The binder covered a surface of adenosylmethionine decarboxylase from Leptospira made of a helix, a short loop and the adjoining strands. The structures and binding outcomes described here all came from calculation, and none from experiment.

Target sequence: MSIINTQGPVRPILSKPGQVPAENGQPGFEFYGRHLMTDFVGCQIDLDDAERISRDMEEAIQSIGATILNKVEHRFDPHGVTILFLLSESHASIHTYPEYGSCFLDIFTCGKTIDVIPFGTYLQKLWKPERVINRYEERSA

Starting binder, a 79-residue minibinder: GEELMEEFKDRFALTPEDRAIVEKYSDAFQEIYEAAIDRDFDKADKIIKKRLKGNPMAVLLGESFAIFMEDVVEKAAAQ

Computed backbone of the complex, before any changes:
Amino acid sequence: MSIINTQGPVRPILSKPGQVPAENGQPGFEFYGRHLMTDFVGCQIDLDDAERISRDMEEAIQSIGATILNKVEHRFDPHGVTILFLLSESHASIHTYPEYGSCFLDIFTCGKTIDVIPFGTYLQKLWKPERVINRYEERSA
Amino acid sequence: GEELMEEFKDRFALTPEDRAIVEKYSDAFQEIYEAAIDRDFDKADKIIKKRLKGNPMAVLLGESFAIFMEDVVEKAAAQ
Repeated sequence: MSIINTQGPVRPILSKPGQVPAENGQPGFEFYGRHLMTDFVGCQIDLDDAERISRDMEEAIQSIGATILNKVEHRFDPHGVTILFLLSESHASIHTYPEYGSCFLDIFTCGKTIDVIPFGTYLQKLWKPERVINRYEERSA
Repeated sequence: GEELMEEFKDRFALTPEDRAIVEKYSDAFQEIYEAAIDRDFDKADKIIKKRLKGNPMAVLLGESFAIFMEDVVEKAAAQ
């Protein structure tokens, strides 16, 4: 695979949200993010209860110091809920499959100020899944 | 006892990398287990914050393990 070597539009922007460029001529930007993806199976709550899911998600998001800007929700026929949260720091989301008591969760935050791990463990404690699969990535460029 | 650690590893689908982290911090995980058996979950939280900080996956695994143990202990008390 060839690497496209361009200096113009693909160079990091000197000013990033939440970051100050280095003063001494070092690389000006780094993009950072923390991404937790977690799957629950066998949850002990009703994963078709969108109101409860929304409240618990909001509490989990707030517990890590993230700020909710907006929410979009969709209820599927015959069951299942998807909720997307726009955060000041990026996003969180859930997709439920009540027939298996399962869901896909993710939360991504930009920068290094927010630890996303407690979002997942907060919901684990509250929903008591029989099985949990976690993937955690620190993302940078 | 050690059967619970294996059950945790199975239910939480620990990868070989995750299992290596548990082994690397095995003393801390043993202390978390002992705190949970004593129903001292505040102590378990302190162990996680003190012994596992600096490794996000270790913290995640430690907190997940403590929560798993809390559920086990609560179910045993209900029987």

In the starting model, the binder's fourth helix lay against Ile117, Thr121, Gln124 and Lys125 of the target's helix, reaching Lys128 in the loop and Asn134 and Tyr136 on a strand. The end of its first helix met the same strand at Glu130 and Val132. Every swap was in the binder, and residues numbered above 100 always belong to the target.

## Round 1: R11K, I67S, K75L

In the R11K, I67S and K75L variant, predicted binding was weaker than in the starting design. Arg11 had hydrogen-bonded to the backbone of Glu130, Ile67 had rested on Thr121, Gln124 and Lys125, and Lys75 had only grazed the target's Gln44. The variant could not be placed reliably, and no single swap could be blamed.

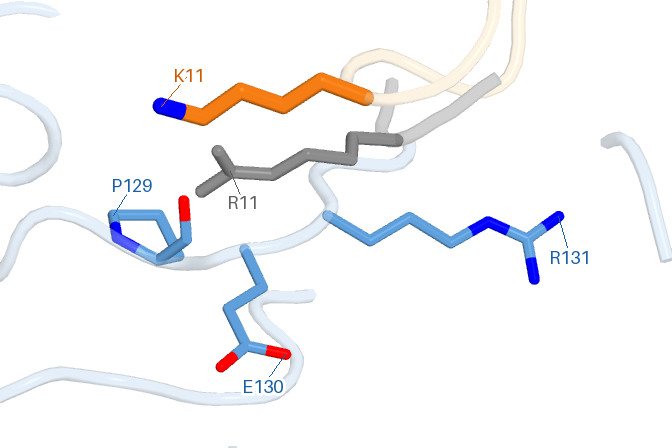
R11K near Pro129, Glu130 and Arg131, with the old side chain gray, the new one orange and target residues blue. In every panel, a dashed line is a polar contact in that particular model; a bond that most other predictions lack is treated as absent in the text.

## Round 2: E63N

Upon E63N, the complex was predicted to form more readily. Glu63 had simply leaned on Thr121, whereas the shorter, neutral asparagine also hydrogen-bonded to it, a plausible source of the gain. Elsewhere, Phe12, Val59 and Leu60 gained packing, while Ser64 lost a backbone hydrogen bond and Glu70 its salt bridge to Lys125. This became the working design.

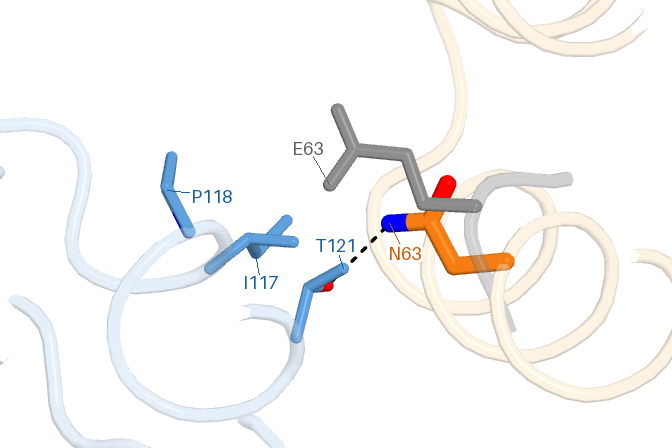
E63N beside Ile117, Pro118 and Thr121.

## Round 3: P56L

Relative to the working design, P56L was expected to bind far worse. Pro56, in the fourth helix, had sat against the ring of Tyr136, and with leucine no dependable binding arrangement emerged. Proline's compact shape or its restraint on the backbone may have mattered.

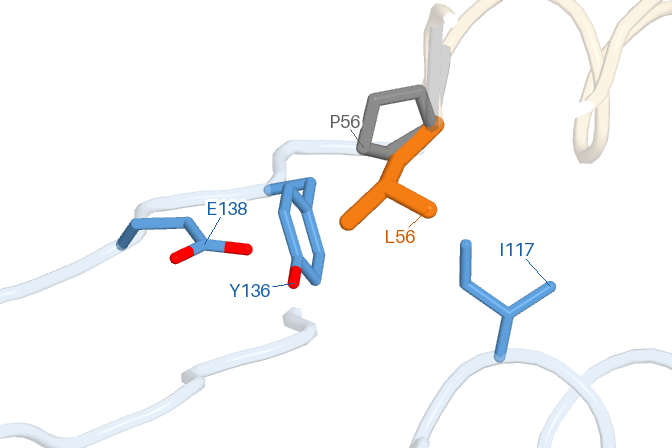
P56L, overlaid on the earlier design's pose, with Ile117, Tyr136 and Glu138.

## Round 4: R11H

Here R11H kept predicted binding about steady. In this working design Arg11 only brushed Glu130 and Arg131, and histidine likewise brushed Glu130, so there was apparently little to lose. Arginine stayed.

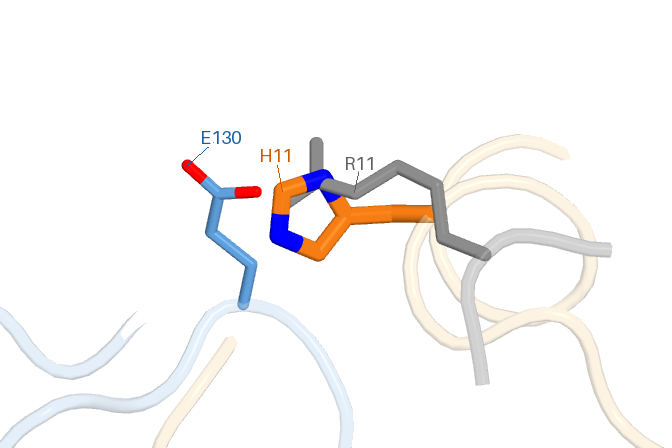
R11H next to Glu130.

## Round 5: F12Y, D27P, V73L

With F12Y, D27P and V73L, the modelled association was stronger than in the working design. Tyrosine preserved phenylalanine's packing on Arg131 and Val132 and added a hydrogen bond to Gln124. Positions 27 and 73 had no lasting target contact before or after. The new hydroxyl was a tempting explanation, but it was never tested alone. All three swaps were carried forward.

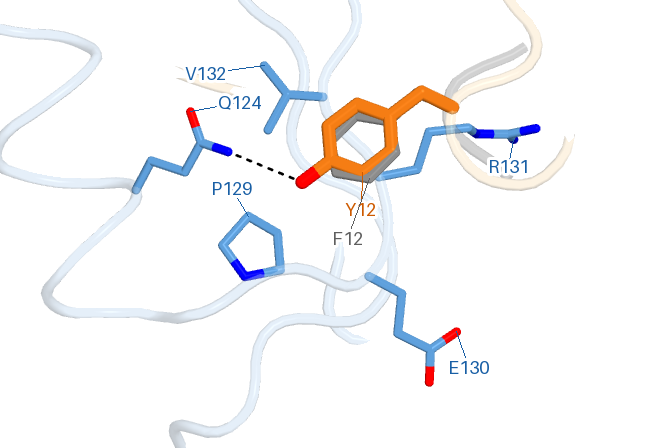
F12Y among Gln124, Pro129, Glu130, Arg131 and Val132.

## Round 6: E34D, N63E, S64N

After E34D, N63E and S64N, the complex was predicted to form less readily. Restoring glutamate at 63 removed the hydrogen bond to Thr121. Asn64 kept serine's bond to Gln124 and added one to Asn134, while position 34 stayed off the interface. The decline fitted round 2, though the other swaps may have contributed.

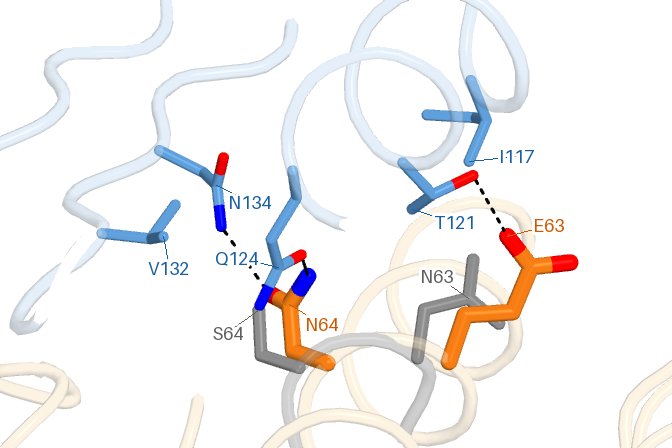
S64N and N63E with Ile117, Thr121, Gln124, Val132 and Asn134.

## Round 7: R11K, P56E, V59L

Compared with the working design, R11K, P56E and V59L together were expected to bind far worse. The original residues had engaged Glu130, Tyr136 and Ile117, respectively. With all three replaced, the binder found no convincing position on the target, leaving their separate effects unclear.

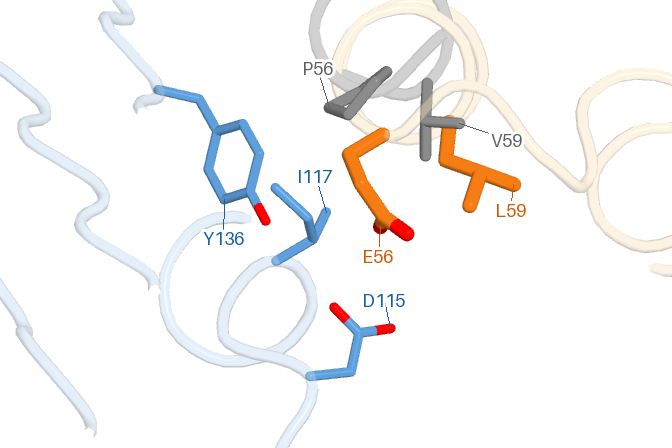
P56E and V59L near Asp115, Ile117 and Tyr136.

## Round 8: P56E

Alone, P56E sharply lowered predicted binding. Glutamate still lay against Tyr136 but brought its negative charge close to Glu138, and Val59 lost its hold on Ile117. New contacts from Arg11 and Met57 did not compensate. Repulsion may have contributed, but neutral leucine had also fared badly, pointing to the loss of proline itself.

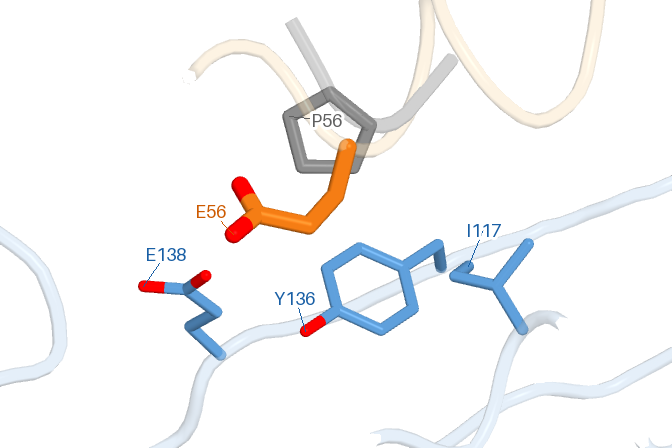
P56E with Ile117, Tyr136 and Glu138.

## Round 9: L14N

In the L14N variant, predicted binding was far stronger than in the working design. Neither residue at this loop position touched the target consistently, so the effect seemed indirect. Arg11 gained a backbone-to-backbone hydrogen bond with Val132, and Tyr12 traded its bond to Gln124 for one to the backbone of Pro129 while settling against Glu130. Val59 and Leu60 each lost a packing contact.

Asparagine can adopt backbone shapes that leucine disfavors, and may have let the neighboring residues align with the target's strand. The swap joined the working design.

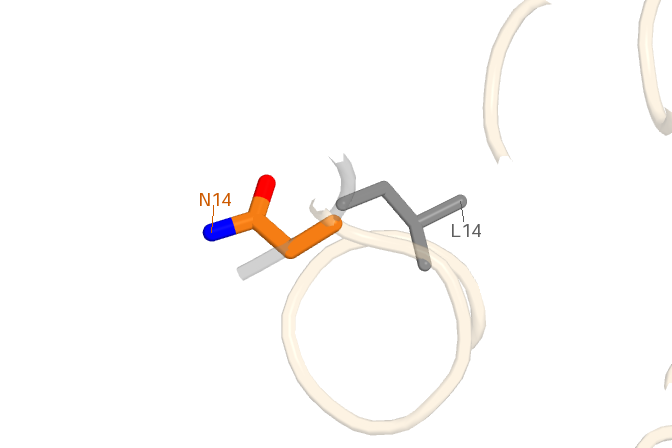
L14N, with no target residue close enough to draw.

## Round 10: R11I, I67L, D71S

Upon R11I, I67L and D71S, the complex was predicted to form far less readily. Ile11 retained the backbone bond with Val132 but lost arginine's contacts with Glu130. Leu67 touched Lys125 but no longer Gln124, and Ser71 gave up a marginal contact with Lys128. Tyr12 also came away from Pro129, Glu130 and Arg131, so the losses spanned both binding helices.

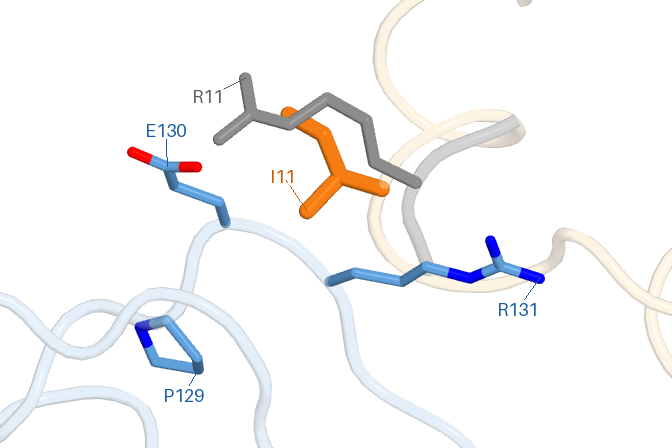
R11I beside Pro129, Glu130 and Arg131.

## Round 11: A58G

Relative to the working design, A58G was expected to bind about the same. Although it lay in the fourth helix, position 58 made no persistent target contact as either residue. Alanine was retained.

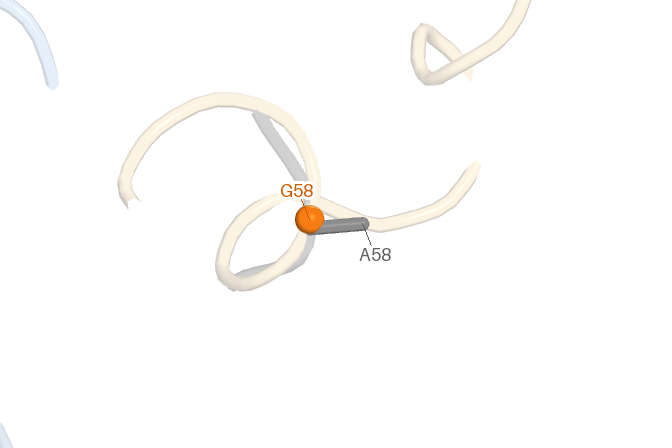
A58G, with no target residue within drawing range.

## Round 12: Y12V, L60F, I67V

Here Y12V, L60F and I67V greatly lowered predicted binding. Tyr12 had spanned Pro129 to Val132, Leu60 had nestled against Ile117 and Asn134, and Ile67 had covered Gln124 and Lys125. No trustworthy complex emerged. The valines may have left gaps, or phenylalanine may have crowded its site, but these possibilities were not separated.

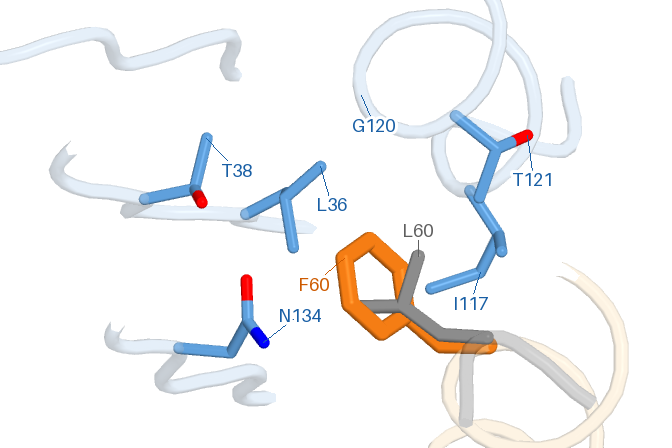
L60F amid the target's Leu36, Thr38, Ile117, Gly120, Thr121 and Asn134.

## Round 13: Y12R, I67N, E70I

With Y12R, I67N and E70I, the modelled association was far weaker than in the working design. Polar side chains replaced Tyr12's ring along the strand and Ile67's greasy surface on the target helix, while Glu70 had only skimmed Lys125. The binder's placement was too uncertain to read new contacts, so lost packing remained only a likely cause.

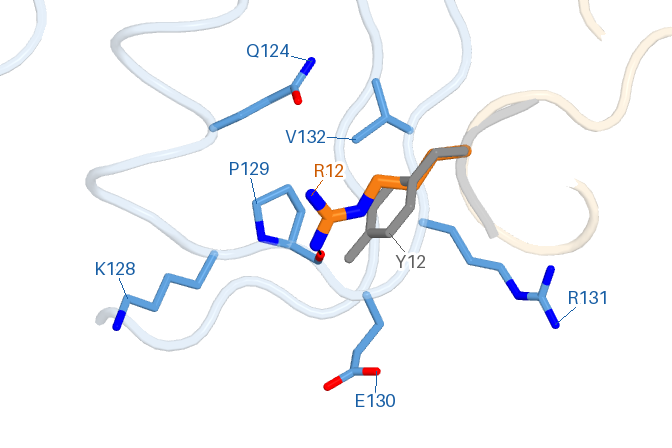
Y12R with Gln124, Lys128, Pro129, Glu130, Arg131 and Val132.

## Round 14: D10N

After D10N, the complex was predicted to form about as readily. Both residues at this first-helix position made only glancing contact with Arg131, suggesting that the negative charge contributed little. Aspartate remained.

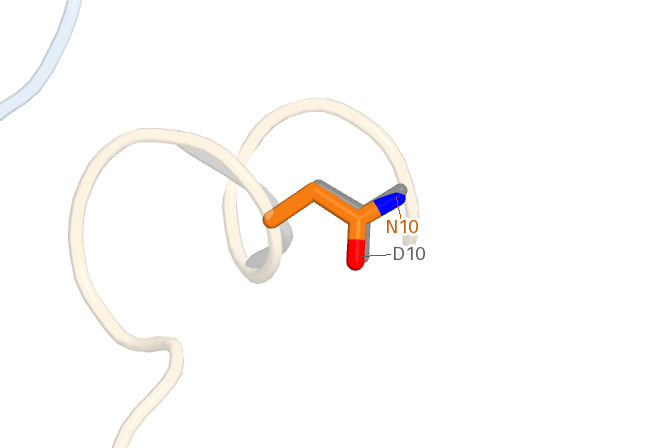
D10N, with no target residue near enough to show.

## Round 15: T15S

Against the working design, T15S was expected to bind about equally well. Removing a methyl group from this loop residue ended a faint contact with Ile133, apparently a dispensable one. The swap was not kept.

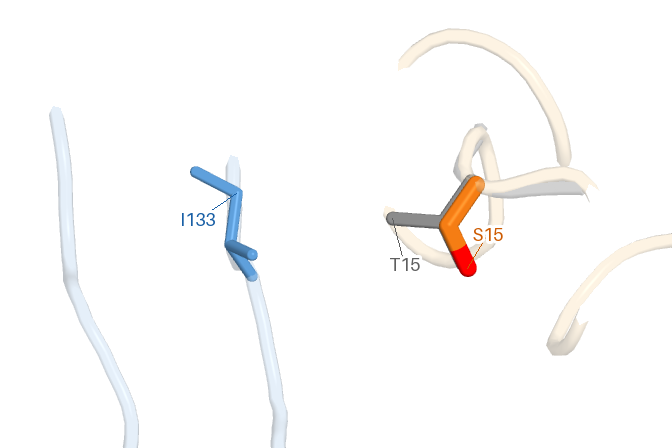
T15S near Ile133.

## Round 16: R11I

By itself, R11I steeply lowered predicted binding. Isoleucine still pressed on Glu130 and kept the backbone bond with Val132, but the hydrogen bond to Glu130's backbone disappeared. As in round 10, Tyr12 lost its contacts with Pro129, Glu130 and Arg131. Arginine seemed to help seat its neighbor. Histidine had been tolerated, but in an earlier design where position 11 was hardly engaged.

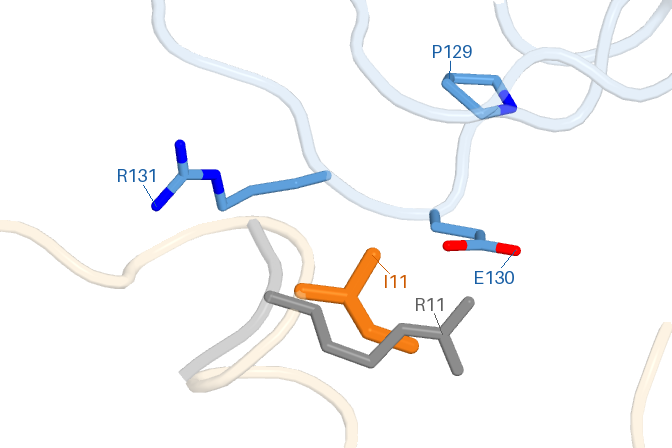
R11I with Pro129, Glu130 and Arg131.

## Round 17: P56F

In the P56F variant, predicted binding was far weaker than in the working design. Phenylalanine touched Ile117 and Tyr136, just as proline had. Elsewhere, Asn63 lost its bond to Thr121 and Tyr12 left Glu130, while Arg11, Tyr12 and Ser64 picked up other contacts. The larger ring may have shifted the binder, consistent with a site suited to proline's shape.

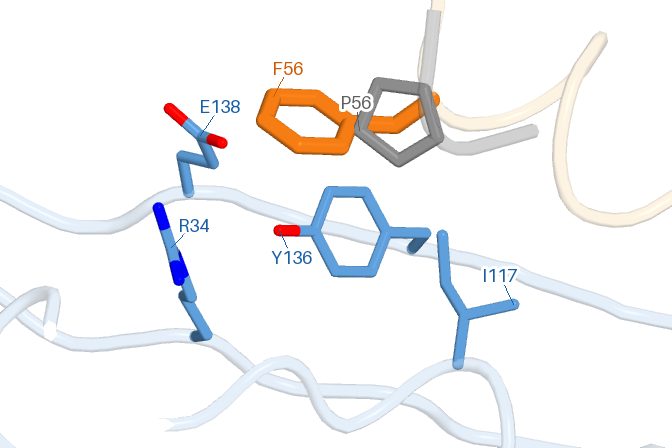
P56F among the target's Arg34, Ile117, Tyr136 and Glu138.

## Round 18: R11P

Upon R11P, the complex was predicted to form far less readily. Position 11 lost its contacts with Glu130 and Val132, and Tyr12 slipped off Glu130 and Arg131. Pro56 also left Ile117. Asn14 bonded to Val132's backbone instead, and Val59 and Leu60 regained packing, without offsetting the loss. Proline has no side-chain hydrogen-bond donor and restricts the backbone, which probably disrupted the fit along the strand.

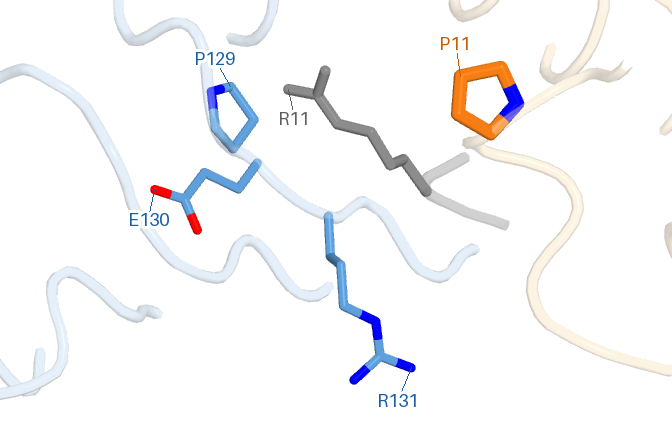
R11P alongside Pro129, Glu130 and Arg131.

## The final design and the target's preferences

The best design was that of round 9, carrying F12Y, L14N, D27P, E63N and V73L. Its interface was modelled with confidence, and it was predicted to bind far better than the start.

Final binder: GEELMEEFKDRYANTPEDRAIVEKYSPAFQEIYEAAIDRDFDKADKIIKKRLKGNPMAVLLGNSFAIFMEDVLEKAAAQ

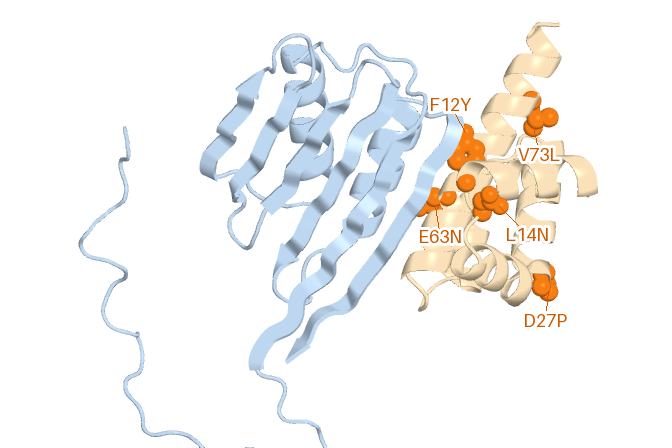
The whole final complex, with the target pale blue, the binder pale orange and side chains that differ from the start as orange spheres.

Along the target's loop and strand, the predictions favored Arg11 bonded to the backbones of Glu130 and Val132, with Tyr12 lying beside it and bonding to Pro129's backbone. They preferred asparagine to leucine at 14, despite its lack of direct contact.

On the binder's fourth helix, they favored compact Pro56 against Ile117 and Tyr136, and a neutral amide at 63 to bond with Thr121. Hydrophobic Met57, Leu60 and Ile67 supplied packing, and Ser64 bonded to Gln124, though none of these was tested singly.

The predictions argued against larger or acidic residues at 56, isoleucine or proline at 11, and glutamate at 63. Less conclusively, they discouraged combinations that stripped the ring from 12 and shrank the side chain at 67. Modest changes at 10, 15 and 58 made little predicted difference.